The target is ubiquitin-related modifier 1.

Target sequence: MATINVTVQMSGGMELLFSNQSTHKLTLPRFYDPSTTIHGPSPPSSKPEPREDGQGSKETDVRFLVWWLRWFALEDRERPELYSQGETVRPGILVLINSTDWELEGELDYVLEEKDEIVFISTLHGG

Starting minibinder sequence: NEEEVIRKYLRLYEEYYREFAKSGLSDEELERKVQRQILRDLLESGGIDDIIIVVRWLRALRR

This is the structural model for those sequences.
């Protein structure tokens, strides 16, 4: 398959960073160039296109998803610090993969599967 | 409060552990399955503060 379909749920106030959209149904390339997630302050010119396996490509993982959300879903692309830090989410954010703490699934290195549900929950939600 | 939430989910944890232990899973797989069921229940109930409390608690147990 050239693409995978996943659902991202933003919760605990995270949706405020993503245009008040709690549910994001995404169609992502199945493979990507690993250099994609190493980026400077400039936004990419376009969404990554599918790449063939075996040309230095990597299967799409949470690392790619975090990068994708930062550039194509985050409302304020120039102020990502409430959402991300480096290649990962800000330390106060919980990530669940199919109802499982991502610590148990390999965190950024978890390879996404068709129909995966990934939940981002802010732990800094005021209470 | 936080202690009440932890007590509730400790009871559920023990109950799921007994139930899933019958399936012959490895200790690691069993632990993962029990924790997944707990978080699935929490996500269905909609309590964000409870999810945060329980995730921190479950991480502490794995330490």
């Amino acid at each position: 398959m050239a693409t995978i379909n996943v659902t991202v749920q933003m919760s605990g106030g995270m949706e405020l960073l993503f245009s008040n959209q709690s549910t994001h149904k995404l169609t992502l390339p199945r493979f990507y160039d690993p250099s994609t997630t190493i980026h400077g302050p400039s936004p990419p010119s376009s969404k990554p296109e599918p790449r063939e396996d075996g040309q230095g490509s990597k299967e799409t993982d949470v690392r790619f998803l975090v990068w994708w959300l930062r550039w194509f879903a985050l409302e304020d692309r120039e102020r990502p610090e409430l959402y991300s830090q480096g290649e990962t989410v800000r330390p106060g954010i919980l990530v669940l993969i199919n109802s499982t703490d991502w610590e148990l699934e390999g965190e950024l290195d978890y390879v996404l599967e068709e129909k995966d549900e990934i939940v981002f929950i802010s732990t800094l939600h005021g209470g | 409060n936080e202690e009440e939430v932890i007590r509730k989910y400790l009871r559920l944890y023990e109950e799921y552990y007994r139930e899933f232990a019958k399936s012959g899973l490895s200790d690691e797989e069993l632990e993962r399955k029990v924790q997944r069921q707990i978080l699935r229940d929490l996500l269905e109930s909609g309590g964000i503060d409870d999810i945060i409390i329980v995730v921190r608690w479950l991480r502490a147990l794995r330490r």

Every structure described here, and every gain, loss or lack of change, is a computational estimate rather than a measurement.

## Round 1: Ile52 and Arg59

In the binder's third helix, Ile52 rests against target Thr123, while Arg59 forms salt bridges with target Asp101 and Glu103. What happens with lysine in place of Ile52 and proline in place of Arg59?

Prediction: The pair strongly destabilizes the complex, and no reliable binding arrangement emerges. Proline removes the positive charge facing the acidic residues and tends to break helices, while lysine puts a charge where a hydrophobic side chain sat. Either could be responsible. The starting design is kept.

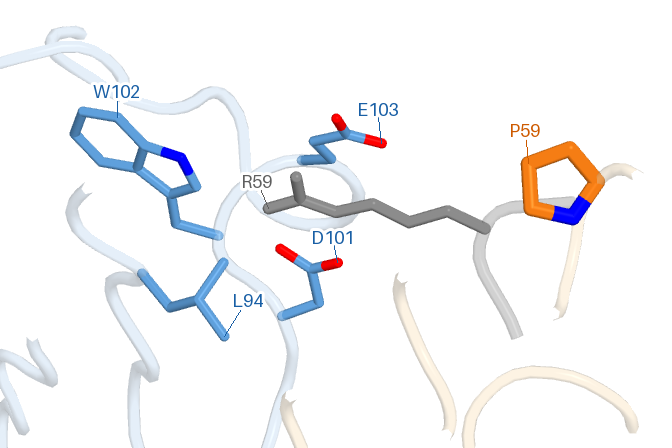
Proline in place of binder Arg59, overlaid on the earlier pose, with the old side chain gray, the new one orange, and target Leu94, Asp101, Trp102 and Glu103 blue. These views use one predicted model apiece and draw its polar contacts as dashes; a bond that most other predictions lack is treated as absent in the text.

## Round 2: Arg36 and Leu58

Arg36, in the binder's second helix, lies against target Ser99; Leu58, in its third, makes no lasting contact. What comes of lysine in place of Arg36 and glutamine in place of Leu58?

Prediction: These substitutions stabilize the complex, and both are carried forward in the best design so far. Lys36 touches target Asn98 as well as Ser99. Elsewhere, binder Leu43 gains contact with target Val119, Ile48 with target Ser11 and Ile52 with target Leu94, while binder Ile51 loosens against target Ile121. The binder may be settling more snugly onto the target's strands, though neither substitution can take the credit alone.

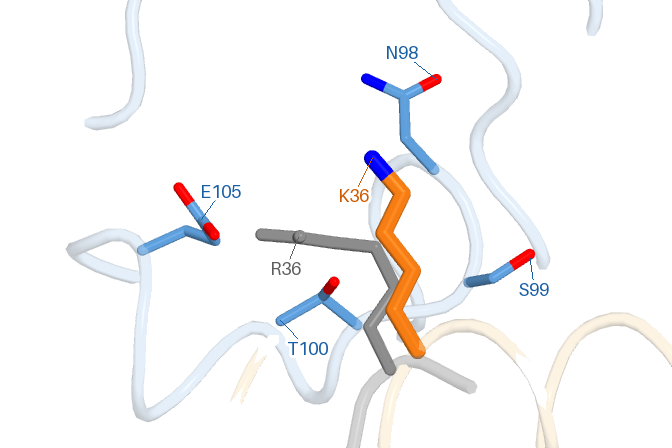
Lysine in place of binder Arg36, beside target Asn98, Ser99, Thr100 and Glu105.

## Round 3: Arg40 and Ile51

Binder Arg40, in the second helix, grazes target Ser99, and Ile51, in the third, just reaches target Leu96 and Ile121. How does the design fare with alanine in place of Arg40 and valine in place of Ile51?

Prediction: Stability is expected to stay about the same, so neither substitution is kept. The smaller side chains retain the same faint contacts, although binder Leu43 no longer sits against target Val119. The extra bulk at these positions seems to contribute little.

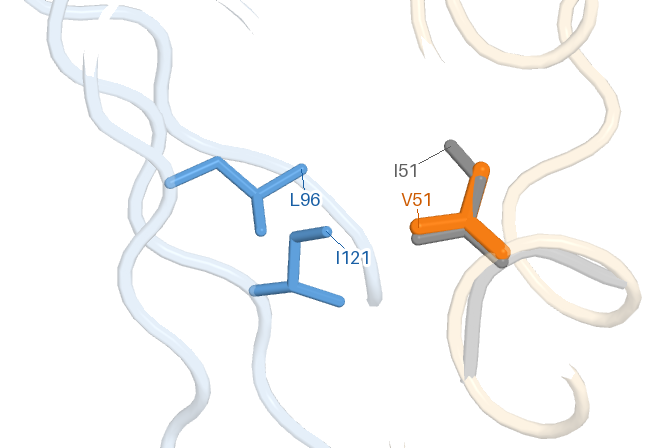
Valine in place of binder Ile51, near target Leu96 and Ile121.

## Round 4: Arg40 and Arg59

Binder Arg40 brushes target Ser99, and Arg59 pairs with target Asp101 and Glu103. What follows from isoleucine in place of each arginine?

Prediction: The change is predicted to destabilize the complex severely, leaving the binder's placement uncertain, and is dropped. Since position 40 tolerated alanine, the likelier cause is the loss of the Arg59 salt bridges, though a branched side chain at 40 may also cost something.

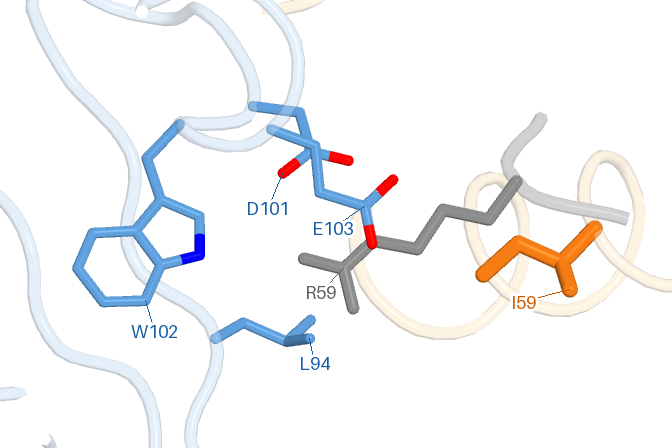
Isoleucine in place of binder Arg59, overlaid on the earlier pose near target Leu94, Asp101, Trp102 and Glu103.

## Round 5: Gln35, Ile51 and Trp57

Gln35, in the binder's second helix, and Trp57, in its third, have no consistent contact with the target; binder Ile51 lightly touches target Leu96 and Ile121. What is the effect of glutamate in place of Gln35, valine in place of Ile51 and tyrosine in place of Trp57?

Prediction: Together they stabilize the modelled complex, and all three enter the best design so far. Glu35 and Tyr57 make no lasting contact, Val51 keeps the same light touch, and binder Leu43 loses its contact with target Val119. These contacts do not explain the gain.

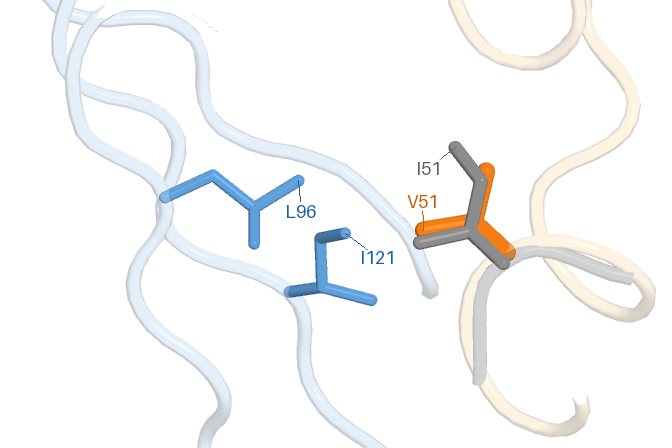
Valine in place of binder Ile51, with target Leu96 and Ile121.

## Round 6: Leu10, Glu15 and Glu31

Leu10 and Glu15 sit in the binder's first helix and Glu31 in its second, none steadily touching the target. What about lysine in place of Leu10, alanine in place of Glu15 and arginine in place of Glu31?

Prediction: The complex is about as stable as before, and the substitutions are not kept. The new residues also stay off the target, which probably explains why the shift in charge matters so little.

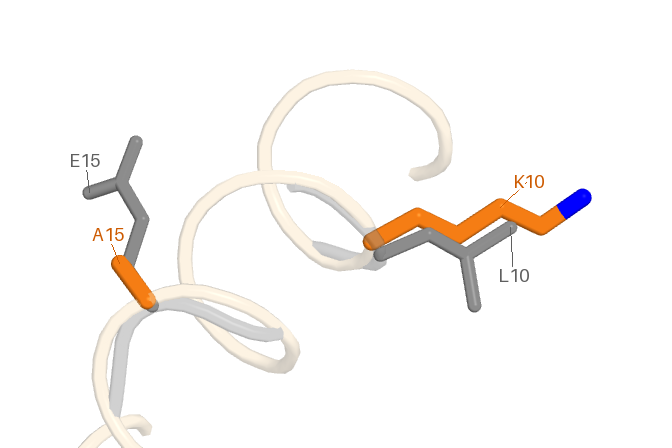
Lysine in place of binder Leu10 and alanine in place of Glu15, with no target residue close enough to draw.

## Round 7: Arg40, Arg56 and Arg63

Binder Arg40 grazes target Ser99, and Arg56, in the third helix, grazes target Thr123. Arg63, at the binder's tail, forms a salt bridge with target Glu103. What happens with leucine in place of Arg40, histidine in place of Arg56 and glycine in place of Arg63?

Prediction: The set greatly destabilizes the complex, yields no dependable bound structure and is discarded. Losing the Arg63 salt bridge, along with other positive charge, is a plausible cause, but the three effects cannot be separated.

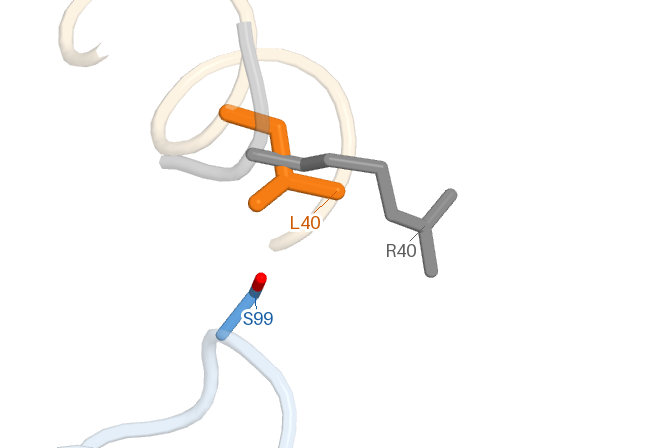
Leucine in place of binder Arg40, overlaid on the earlier pose beside target Ser99.

## Round 8: Arg32 and Ile48

Arg32, in the binder's second helix, leans on target Leu104, and Ile48, in its third, on target Ser11. How does the complex respond to leucine in place of Arg32 and tyrosine in place of Ile48?

Prediction: It is sharply destabilized, and the binder cannot be placed with confidence. The tyrosine ring may be too large for the space against the target's strands, or leucine may lack the reach of arginine. Neither is kept.

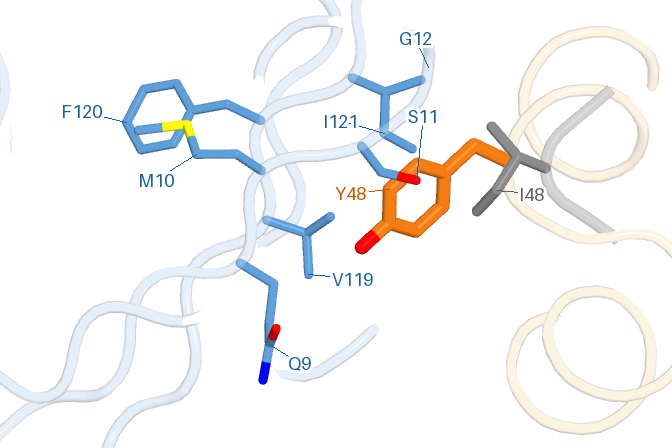
Tyrosine in place of binder Ile48, overlaid on the earlier pose near target Ser11, Gly12, Val119 and Ile121.

## Round 9: Lys36, Arg59 and Arg63

Binder Lys36 lies against target Asn98 and Ser99, Arg59 pairs with target Asp101 and Glu103, and Arg63 also pairs with that glutamate. What comes of asparagine in place of both Lys36 and Arg59, with histidine in place of Arg63?

Prediction: These substitutions are expected to destabilize the complex heavily and are rejected. No trustworthy pose remains. Asparagine is short and neutral, and histidine is mostly uncharged at neutral pH, so the target's acidic patch probably loses much of its attraction for the binder.

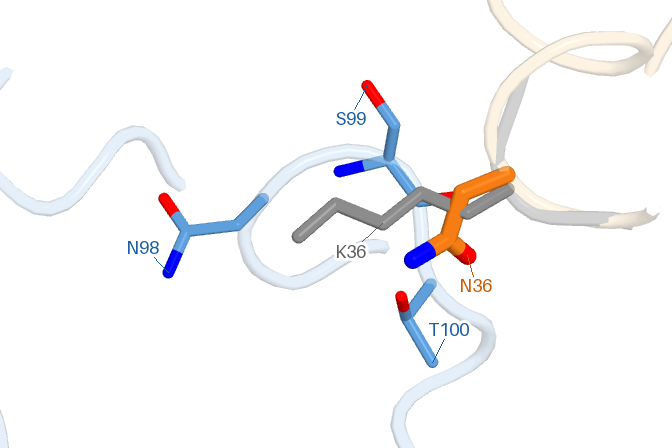
Asparagine in place of binder Lys36, overlaid on the earlier pose beside target Asn98, Ser99 and Thr100.

## Round 10: Val51 and Arg59

Binder Val51 only skims target Leu96 and Ile121, whereas Arg59 bridges target Asp101 and Glu103. What do phenylalanine in place of Val51 and glutamine in place of Arg59 do?

Prediction: They destabilize the complex by a wide margin, with no clear binding mode, and are dropped. Glutamine can form hydrogen bonds but not salt bridges, which suggests that polarity alone is not enough at 59. Crowding by phenylalanine could also contribute.

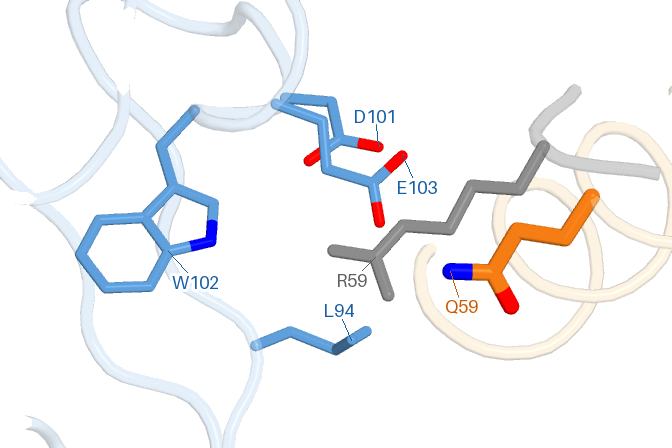
Glutamine in place of binder Arg59, overlaid on the earlier pose near target Leu94, Asp101, Trp102 and Glu103.

## Round 11: Arg40 and Asp50

Binder Arg40 just reaches target Ser99, and Asp50, in the binder's third helix, has no regular partner on the target. What happens with alanine in place of each?

Prediction: Computed stability hardly moves, and the best design so far stands. Ala40 still brushes target Ser99, Ala50 stays off the target, and binder Ile48 gains contact with target Ile121. Neither original side chain appears essential.

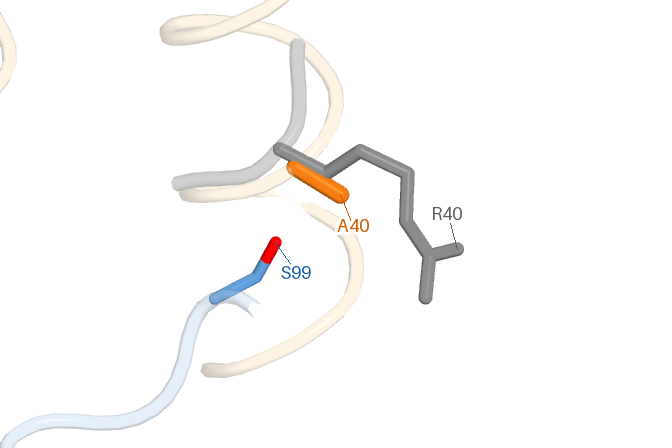
Alanine in place of binder Arg40, beside target Ser99.

## Round 12: Leu39, Leu43 and Asp49

In the binder's second helix, Leu39 presses on target Ser99, and Leu43 on target Leu96 and Ser99. Asp49, in its third helix, grazes target His125. What follows from proline in place of Leu39 and alanine in place of both Leu43 and Asp49?

Prediction: The complex is severely destabilized, no reliable pose is found, and the set is discarded. Proline probably distorts the second helix, while alanine at 43 would leave target Leu96 less covered. The share of each substitution is unknown.

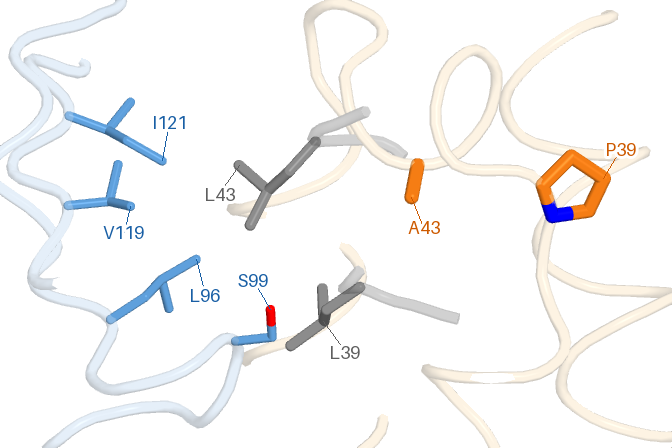
Alanine in place of binder Leu43 and proline in place of Leu39, overlaid on the earlier pose near target Leu96, Ser99, Val119 and Ile121.

## Round 13: Lys8, Ala21 and Arg40

Lys8 and Ala21, in the binder's first helix, make no lasting contact, and binder Arg40 skims target Ser99. How does the design fare with asparagine in place of Lys8, arginine in place of Ala21 and alanine in place of Arg40?

Prediction: The effect is roughly neutral, and nothing is carried forward. Asn8 and Arg21 do not engage the target, and Ala40 keeps the faint contact. This fits a first helix that lies outside the interface.

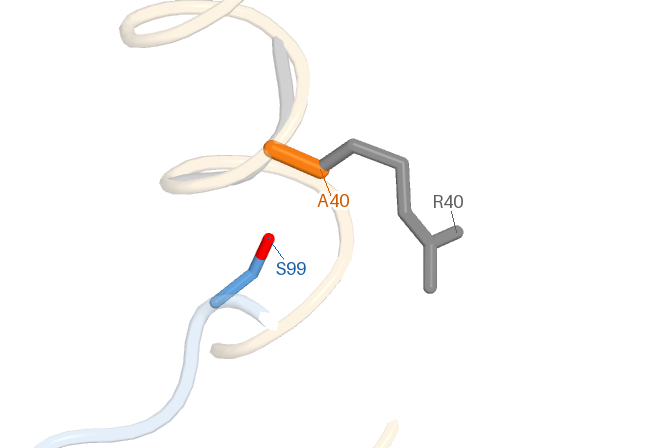
Alanine in place of binder Arg40, with target Ser99.

## Round 14: Arg18, Lys36 and Asp49

Binder Arg18, in the first helix, has no steady partner on the target; Lys36 lies against target Asn98 and Ser99, and Asp49 brushes target His125. What about alanine in place of Arg18, glutamine in place of Lys36 and glutamate in place of Asp49?

Prediction: Stability is essentially unchanged, so the set is not adopted. Gln36 stays against target Ser99 and forms hydrogen bonds with target Thr100 and the backbone of Asn98. Ala18 and Glu49 make no lasting contact. Position 36 apparently can do without a charge, perhaps because the hydrogen bonds compensate.

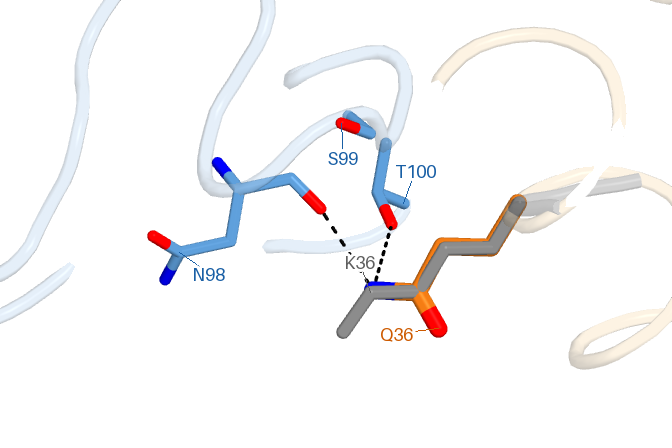
Glutamine in place of binder Lys36, beside target Asn98, Ser99 and Thr100.

## Round 15: Ile52, Arg59 and Arg63

Binder Ile52 now nestles against target Leu94, Ile121 and Thr123. Binder Arg59 pairs with target Asp101 and Glu103, and Arg63 with the same glutamate. What results from lysine in place of Ile52, leucine in place of Arg59 and methionine in place of Arg63?

Prediction: The trio is computed to destabilize the complex greatly, gives no convincing bound arrangement and is rejected. The chemistry looks mismatched in both regions, with a charge facing a largely hydrophobic surface and hydrophobic side chains facing an acidic one.

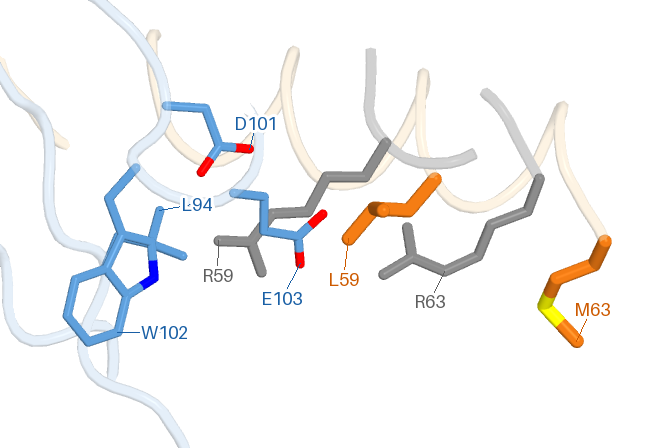
Leucine in place of binder Arg59 and methionine in place of Arg63, overlaid on the earlier pose near target Leu94, Asp101, Trp102 and Glu103.

## Round 16: Glu14 and Glu15

Neither Glu14 nor Glu15, in the binder's first helix, consistently touches the target. What happens with alanine in place of both?

Prediction: The complex is neither notably stabilized nor destabilized, and the glutamates stay. The alanines also lack target contacts, so removing negative charge away from the interface seems to offer little.

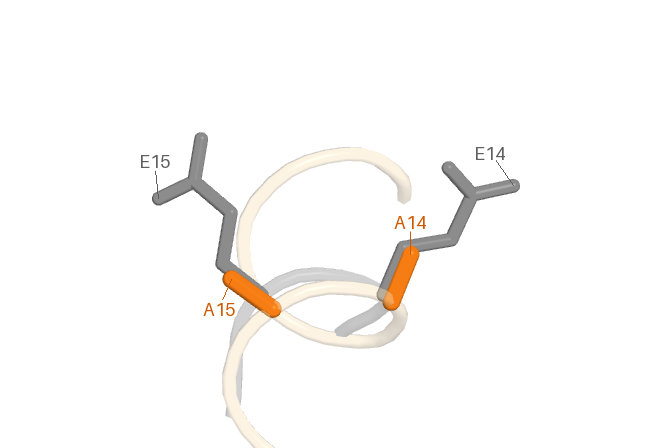
Alanine in place of binder Glu14 and Glu15, with no target residue near enough to show.

## Round 17: Asp50 and Val54

Asp50 and Val54 belong to the binder's third helix but have no steady hold on the target. What comes of alanine in place of each?

Prediction: Stability remains much the same, and the best design so far is retained. Neither alanine engages the target. As in round 11, which also has alanine at 50, binder Ile48 picks up contact with target Ile121 without evident benefit.

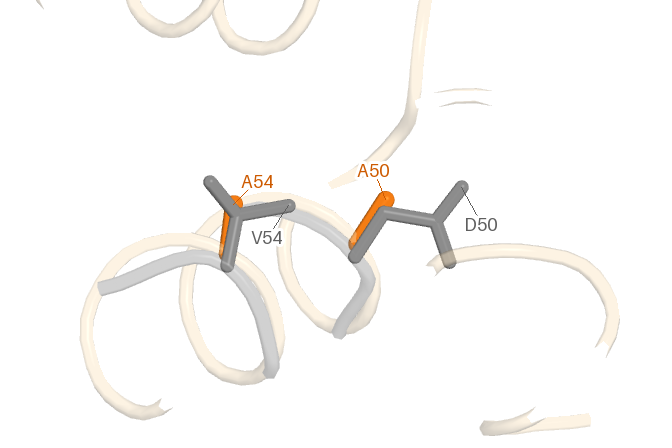
Alanine in place of binder Asp50 and Val54, with no target residue close enough to draw.

## Round 18: Arg56, Arg62 and Arg63

Arg62, at the end of the binder's third helix, forms salt bridges with target Asp101 and Glu103 and rests on target Leu104. Binder Arg56 grazes target Thr123, and Arg63 pairs with target Glu103. What is the effect of serine in place of Arg56, glutamine in place of Arg62 and histidine in place of Arg63?

Prediction: The substitutions destabilize the complex and are not kept. Ser56 and His63 make no lasting contact, and Gln62 only skims target Leu104. The lost salt bridges are the likely cause. Binder Arg59 remains, which may limit the damage, although it did not rescue round 7.

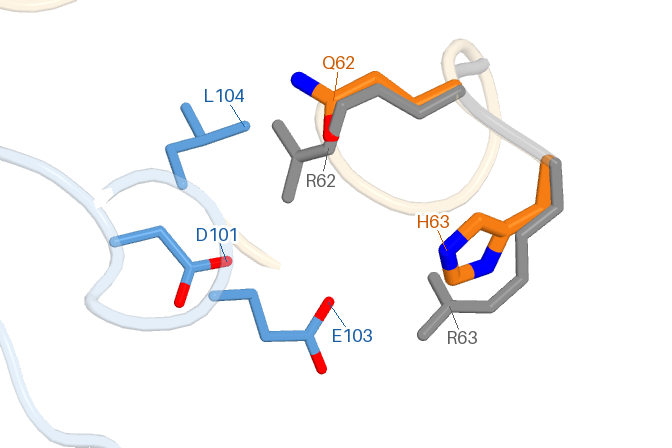
Glutamine in place of binder Arg62 and histidine in place of Arg63, near target Asp101, Glu103 and Leu104.

## Round 19: Arg40, Leu43 and Arg59

Binder Arg40 brushes target Ser99, Leu43 sits against target Leu96 and Ser99, and Arg59 bridges target Asp101 and Glu103. What happens with histidine in place of Arg40, threonine in place of Leu43 and methionine in place of Arg59?

Prediction: The combination strongly destabilizes the complex, leaves the binder without a dependable position and is dropped. Methionine offers length but no charge, and threonine is smaller and more polar than leucine, so both charge pairing and hydrophobic contact probably suffer.

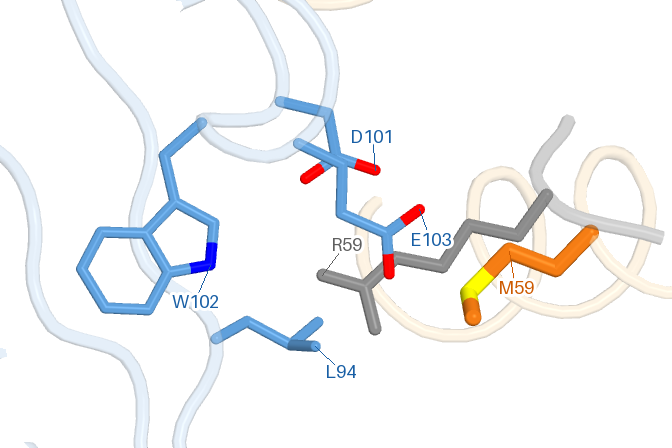
Methionine in place of binder Arg59, overlaid on the earlier pose near target Leu94, Asp101, Trp102 and Glu103.

## The best design overall

The best design comes from round 5 and is predicted to form a far more stable complex than the starting binder. It carries glutamate in place of Gln35, lysine in place of Arg36, valine in place of Ile51, tyrosine in place of Trp57 and glutamine in place of Leu58.

Final sequence: NEEEVIRKYLRLYEEYYREFAKSGLSDEELERKVEKQILRDLLESGGIDDVIIVVRYQRALRR

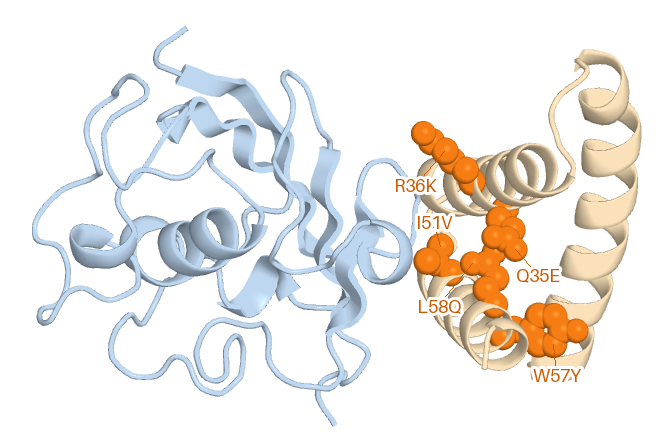
The whole final complex, with the target pale blue, the binder pale orange and the side chains that differ from the start as orange spheres.

## What this target wants from a binder

The predictions favor long, positively charged side chains facing target Asp101 and Glu103, supplied here by binder Arg59, Arg62 and Arg63. The case is strongest for Arg59: every variant lacking it is predicted to be far less stable, although it is never changed alone.

They also favor aliphatic side chains against the target's strands: binder Leu43 on target Leu96, Ile48 on target Ser11, Ile52 on target Leu94, Ile121 and Thr123, and the untested Val55 on target Leu94. Binder Leu39 and Lys36 cover the target loop around Ser99, with glutamine an apparently workable alternative at 36, and binder Arg32 reaches target Leu104.

The positions tried in the binder's first helix tolerate change, and 40, 50 and 54 accept alanine, without predicted gain. Judging from substitutions made in combination, the things to avoid are proline in the contacting helices, a charge at 52, aromatic bulk at 48 or 51, a smaller side chain at 43 and, above all, the loss of positive charge opposite the target's acidic patch.